# Editing a minibinder against a bacterial nuclease

Target, a putative pre-16S rRNA nuclease: MKYLSIDYGAKRVGLAVSDPLGAMAFPLGTIHRTTRDALFAELLRIITKENIEAVVVGLPLSHDTGPNQVQGEQEQLIVRQVKNFAASLGRRIDLPIHLVDEYLTTQEAVARLRESGVSGKRISQVKDAHAAVCILESFLASQKP

Starting binder, 74 residues: SRELTAAERAQNARRRAEFRRLRERQRELEARALRETGGPPTSPEFRALEAEIRRKFREAEEILRRRRERRAAQ

The binder's two main helices meet a site built around the target's D19–P27 stretch, with K2 and the helical residues R112, S116, H130 and E137 nearby. All structures and outcomes here are computed predictions, untested by experiment. Each design edits the incumbent, the best binder so far, and its edits carry forward only if it takes that place.

## Design 1

Q: Binder R27 lies against the like-charged target R112, E30 grazes target H130, and F57 nestles among target K2, S18, D19, P20 and F26. What do R27Y, E30L and F57Y do?

A: Together they are expected to hurt. The binder has no reliable placement, so new contacts cannot be read. Tyrosine's hydroxyl may fit poorly in the space around F57, though either other edit could be responsible.

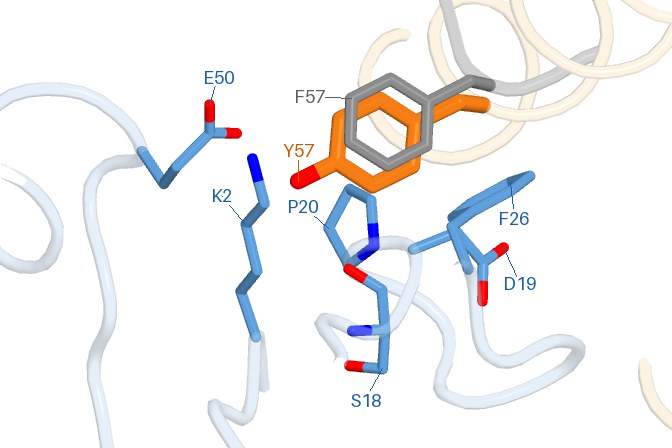
F57Y overlaid on the incumbent's pose near target K2, P20 and F26, with the old side chain gray, the new one orange and target residues blue. These views use one predicted model apiece and draw its polar contacts as dashes; the text counts only contacts that most of the models share.

## Design 2

Q: Binder R16 rests on target A23, and F57 sits between target P20 and F26. How do R16P and F57D fare?

A: The pair is expected to hurt, and docking becomes uncertain. Proline can disrupt the first helix, while aspartate replaces a broad nonpolar ring with a charge near target D19.

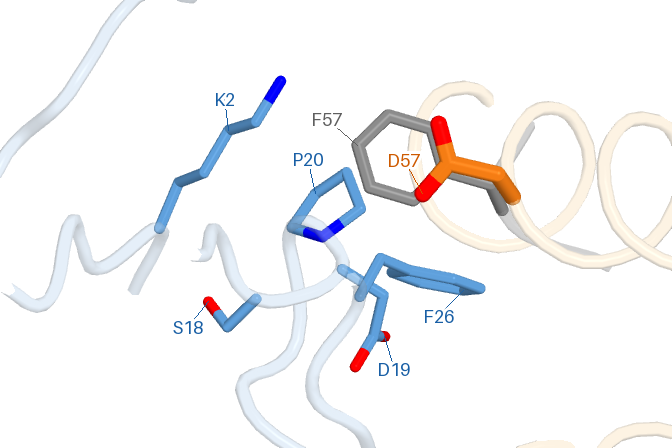
F57D with target K2, D19, P20 and F26.

## Design 3

Q: Binder E30 skims target H130, I53 touches target M24 and F26, and F57 shares that F26. What follows from E30P, I53K and F57D?

A: These edits are expected to hurt, leaving the complex poorly defined. Two charges now replace neighbouring nonpolar side chains, probably at a cost in lost water, and proline may kink the first helix.

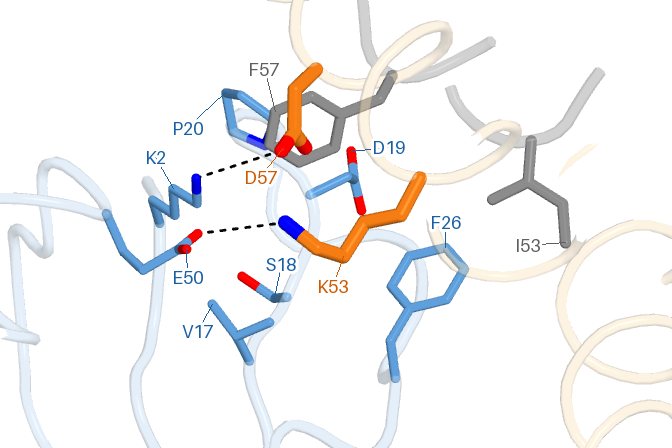
F57D and I53K near target K2, P20 and F26.

## Design 4

Q: Binder R23 lightly meets target M24, A25, V133 and E137, while E61 brushes target P20 and R67 brushes target L21. What about R23N, E61I and R67I?

A: The set is expected to hurt. No dependable binding arrangement emerges, and such faint original contacts do little to explain why. Asparagine does lack arginine's reach and charge toward target E137.

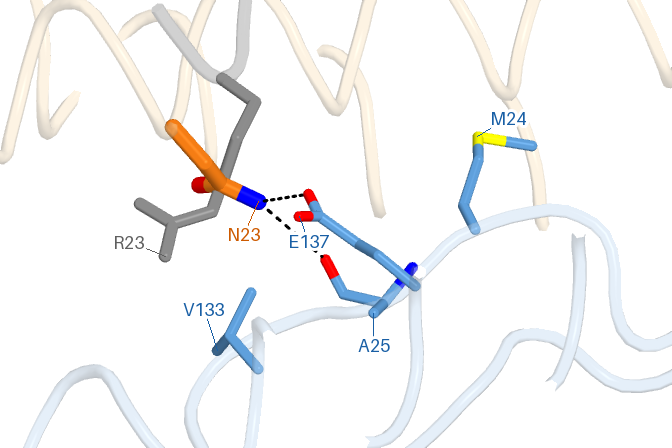
R23N with target M24, A25, V133 and E137.

## Design 5

Q: Binder L34 leans on target V118, R122 and V126, and F57 lies beside target K2, P20 and F26. What happens with L34S and F57R?

A: Predicted binding suffers: the edits are expected to hurt, and the binder's position is unresolved. Serine offers little surface to the valines, and arginine may be repelled by target K2.

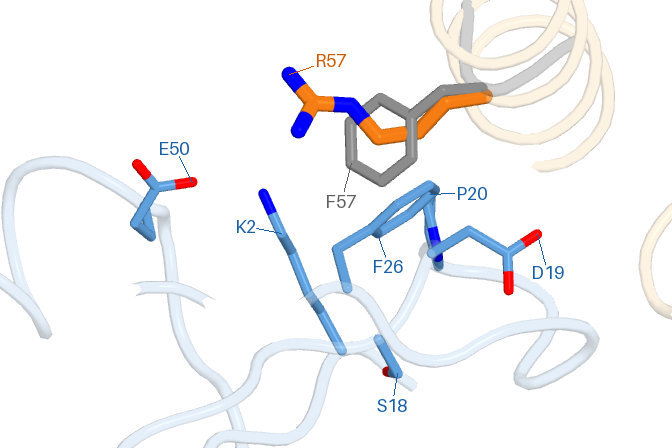
F57R overlaid on the incumbent's pose near target K2, P20 and F26.

## Design 6

Q: Binder R15 contacts target L21, and I53 contacts target M24 and F26. What is the effect of R15I and I53F?

A: Although both newcomers are hydrophobic, they are expected to hurt. The model cannot settle on a complex. Shape may be the problem, since phenylalanine could crowd target F26 and isoleucine has less reach than arginine.

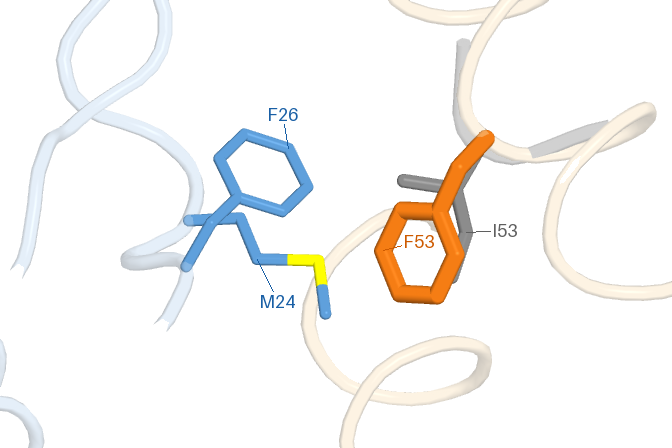
I53F overlaid on the incumbent's pose beside target M24 and F26.

## Design 7

Q: Binder R27 abuts target R112, A31 just reaches target S116 and V118, and F57 covers target D19, P20 and F26. How do R27K, A31F and F57E turn out?

A: The combination is expected to hurt, with no trustworthy docking. Lysine preserves the charge at 27, whereas glutamate puts an acid near target D19. Losing F57 is a plausible cause and could mask any effect of A31F.

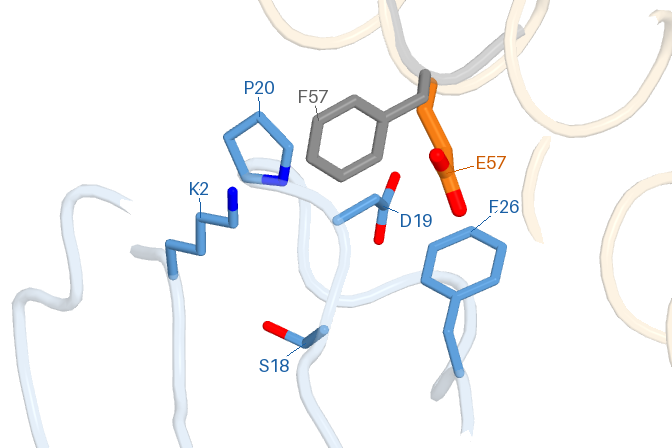
F57E overlaid on the incumbent's pose near target D19, P20 and F26.

## Design 8

Q: Binder A31 sits at the edge of target S116 and V118. R35 hydrogen-bonds to that serine's backbone and touches target G117. What do A31K and R35L bring?

A: They are expected to hurt, and the interface is left undefined. Leucine's side chain cannot make the hydrogen bond, and lysine adds positive charge to a region flanked by target R112 and R122. Either might contribute.

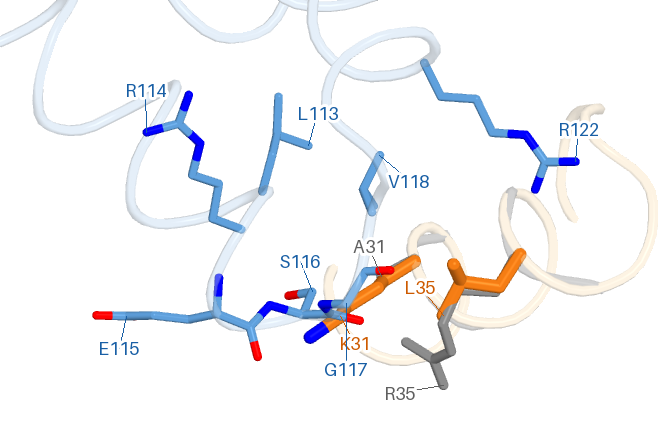
R35L and A31K overlaid on the incumbent's pose near target S116, G117 and V118.

## Design 9

Q: Binder F19 lies over target A23 and M24, and A31 grazes target S116 and V118. Where do F19T and A31E lead?

A: This pairing is expected to hurt, and the binder finds no clear seat. Threonine offers less nonpolar surface and favors helices poorly, while glutamate may be awkward against target V118. Their effects cannot be separated.

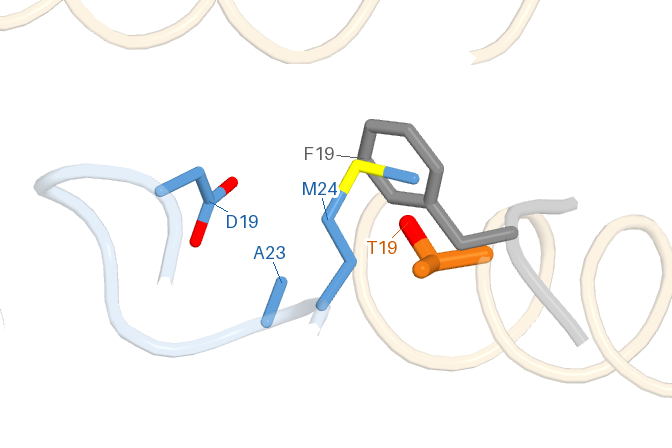
F19T with target D19, A23 and M24.

## Design 10

Q: Binder F19 touches target A23 and M24, and A60 touches target P20 and L21. What comes of F19A and A60G?

A: Little change is expected, and the incumbent stays. A19 still meets target M24, while G60 only skims target D19, P20 and L21. Binder R15 moves from target L21 to A23, N12 settles against target L21, and K56 reaches target M24. These shifts may compensate for the lost bulk, so a smaller residue at 19 alone seems unlikely to explain design 9.

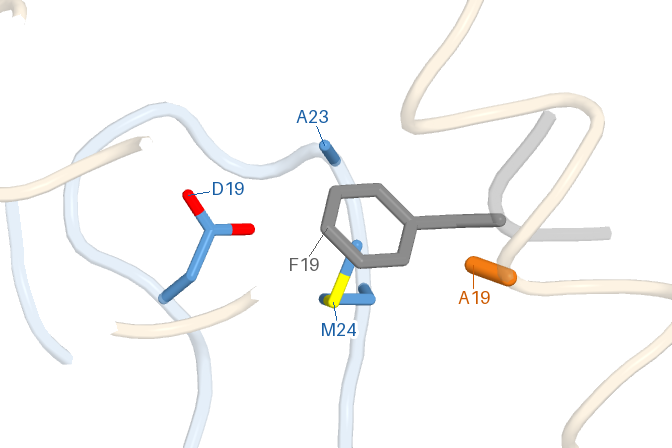
F19A with target D19, A23 and M24.

## Design 11

Q: Binder R23 lies loosely near target A25 and E137, R27 meets target R112, and R35 bonds to the target's S116 backbone. What do R23H, R27V and R35Y do?

A: Replacing these arginines is expected to hurt. The predicted placement is unreliable. Any relief of repulsion with target R112 may be outweighed by the loss of long, helix-friendly side chains.

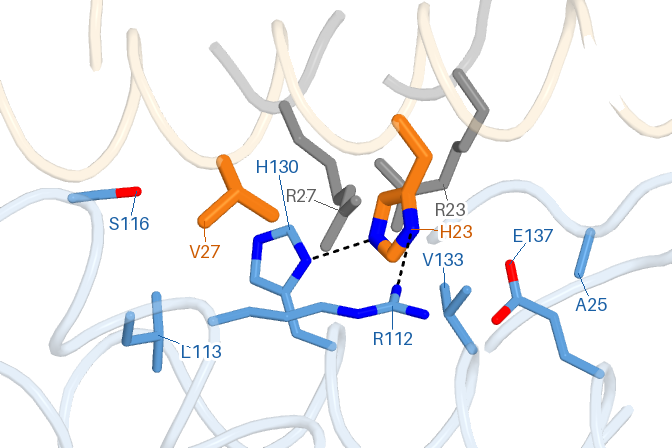
R23H and R27V near target A25, R112 and E137.

## Design 12

Q: Binder N12 brushes target L21, R16 rests on target A23, and L34 meets target V118, R122 and V126. How do N12L, R16L and L34Q fare?

A: The three are expected to hurt, and no convincing complex forms in the prediction. Leucine should suit the target's nonpolar loop but lacks arginine's length and hydrogen bonding. Glutamine may also be a poorer partner for the valines.

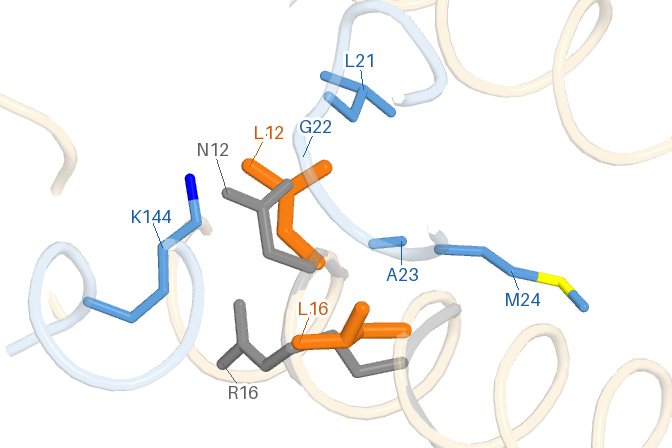
R16L and N12L overlaid on the incumbent's pose near target L21, A23 and M24.

## Design 13

Q: Binder R23 has light contact with target M24, A25, V133 and E137, as R67 does with target L21. What about R23L and R67W?

A: The edits are expected to hurt, leaving the binder's orientation in doubt. Asparagine, histidine and leucine at 23 have now each appeared in a poorer design. That suggests arginine suits the spot near target E137, although other edits always came along.

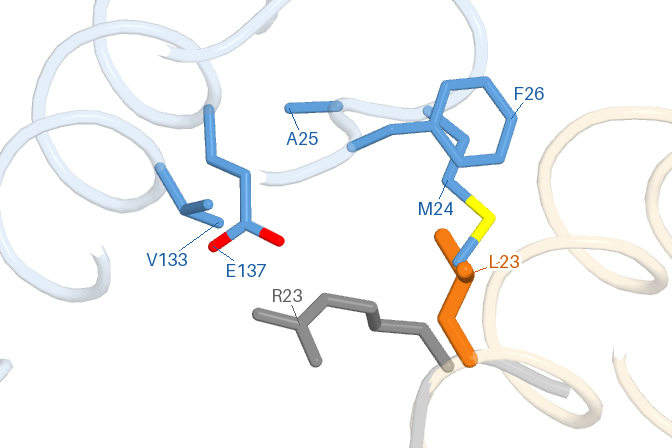
R23L overlaid on the incumbent's pose near target M24, A25 and E137.

## Design 14

Q: Binder E30 grazes target H130, A31 scarcely meets target S116 and V118, and I63 contacts target L21. What happens with E30T, A31W and I63V?

A: They are expected to help greatly, and this design becomes the incumbent. W31 spreads against target R112, L113 and S116, T30 still grazes target H130, and V63 has no lasting target contact. Binder N12 and R16 gain contact with target L21, and binder E50 with target F26. Meanwhile L34 leaves target V118, and R35 loses both its hydrogen bond and its contact with target G117.

Tryptophan's broad ring probably fills space that alanine leaves empty, but no design isolates it. The R35 hydrogen bond appears dispensable here.

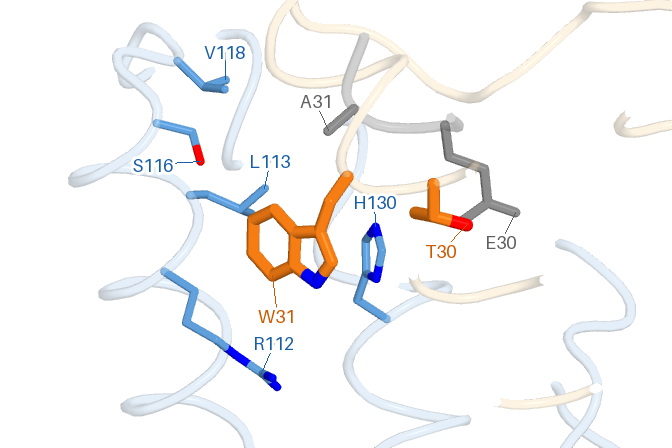
A31W and E30T with target R112, L113, S116 and H130.

## Design 15

Q: In the new incumbent, binder N12 touches target L21, and L64 touches target P20 and L21. R54 lies on target F26, near the like-charged K2, and forms a salt bridge with target E50. What follows from N12E, R54K and L64R?

A: This set is expected to hurt badly. The docking is no longer credible. Charges at 12 and 64 probably suit the nonpolar P20–L21 surface poorly, and lysine keeps the charge at 54 but loses arginine's flat end group.

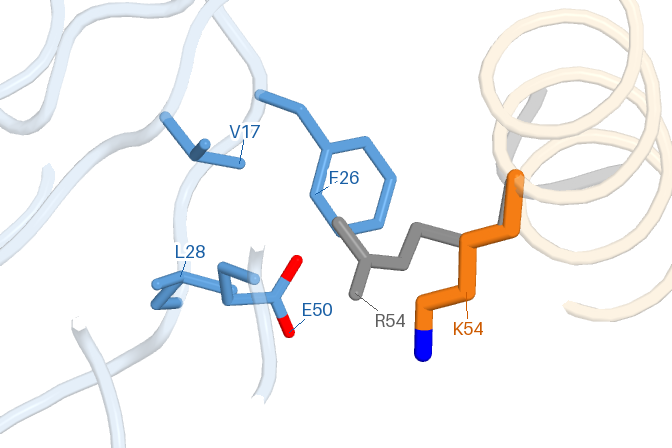
R54K overlaid on the incumbent's pose near target F26 and E50.

## Design 16

Q: Binder R16 lies along target L21 and A23 and hydrogen-bonds to the L21 backbone. R54 touches target F26 and pairs with target E50. What do R16M and R54I do?

A: The pair is expected to hurt severely, with no well-defined complex. Methionine cannot donate that hydrogen bond, and isoleucine cannot form a salt bridge. Since lysine at 54 also appears in a much poorer design, arginine's shape may matter along with its charge.

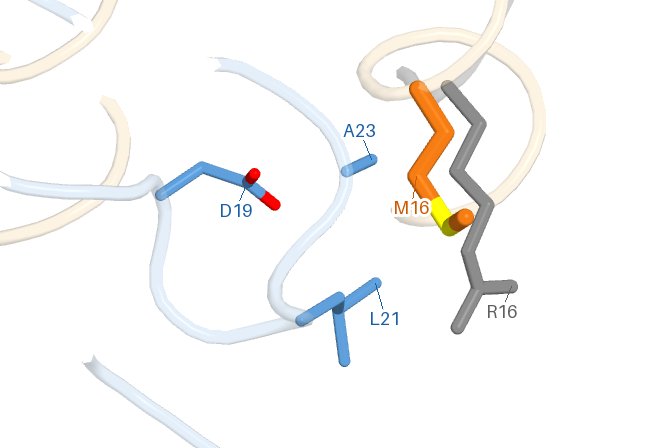
R16M with target D19, L21 and A23.

## Design 17

Q: Neither binder Q11 nor R67 keeps a persistent contact with the target. What is the effect of Q11E and R67Q?

A: They are expected to help, and the design replaces the incumbent. Neither new residue holds a target contact either. Binder F19 leaves target A23, R23 loses a salt bridge with target E137, and R54 no longer sits close to target K2. The contacts do not clearly explain the gain, though lowering the charge of this arginine-rich binder may play a part.

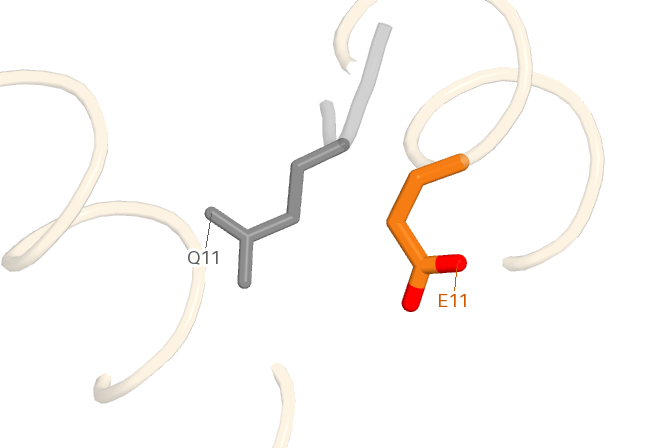
Q11E, with no target residue close enough to be drawn.

## The resulting binder

Design 17 is the best overall, carrying Q11E, E30T, A31W, I63V and R67Q. It is predicted to be far better than the start, with a confidently modelled interface.

Final sequence: SRELTAAERAENARRRAEFRRLRERQRELTWRALRETGGPPTSPEFRALEAEIRRKFREAEEVLRRQRERRAAQ

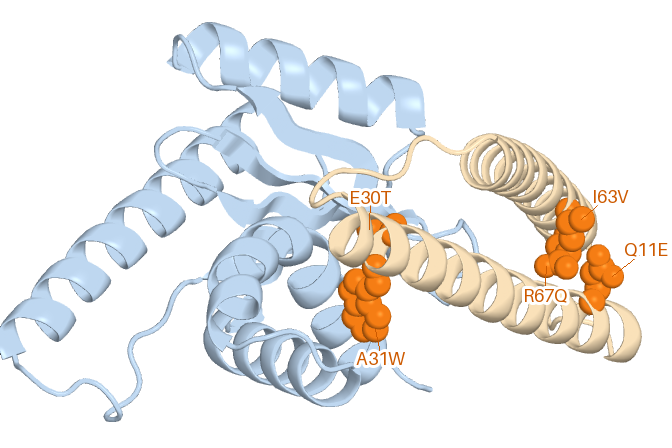
The whole final complex, with the target pale blue, the binder pale orange and side chains that differ from the start as orange spheres.

## What this target wants

The predictions favor nonpolar cover for target P20, L21 and F26. Binder F57 is central, supported by I53, A60 and L64, with N12, R15 and R16 lining target L21. F19 joins this patch in the final model, although alanine is tolerated there alongside A60G. At the other end, they favor tryptophan at 31 against target L113 and S116, and leucine at 34 against target V126.

Long polar side chains appear to suit the edges. In the final model, binder R23 lies on target M24 and F26 and hydrogen-bonds to the A25 backbone. Binder R27 forms a salt bridge with target E137 despite the nearby R112, and binder E61 forms one with target K2.

The predictions argue against charges at 53, 57 and 64, tyrosine at 57, prolines within the helices, and replacing the arginines at 16, 23, 27 and 54. Because every design combines edits, each preference for a single position remains an inference.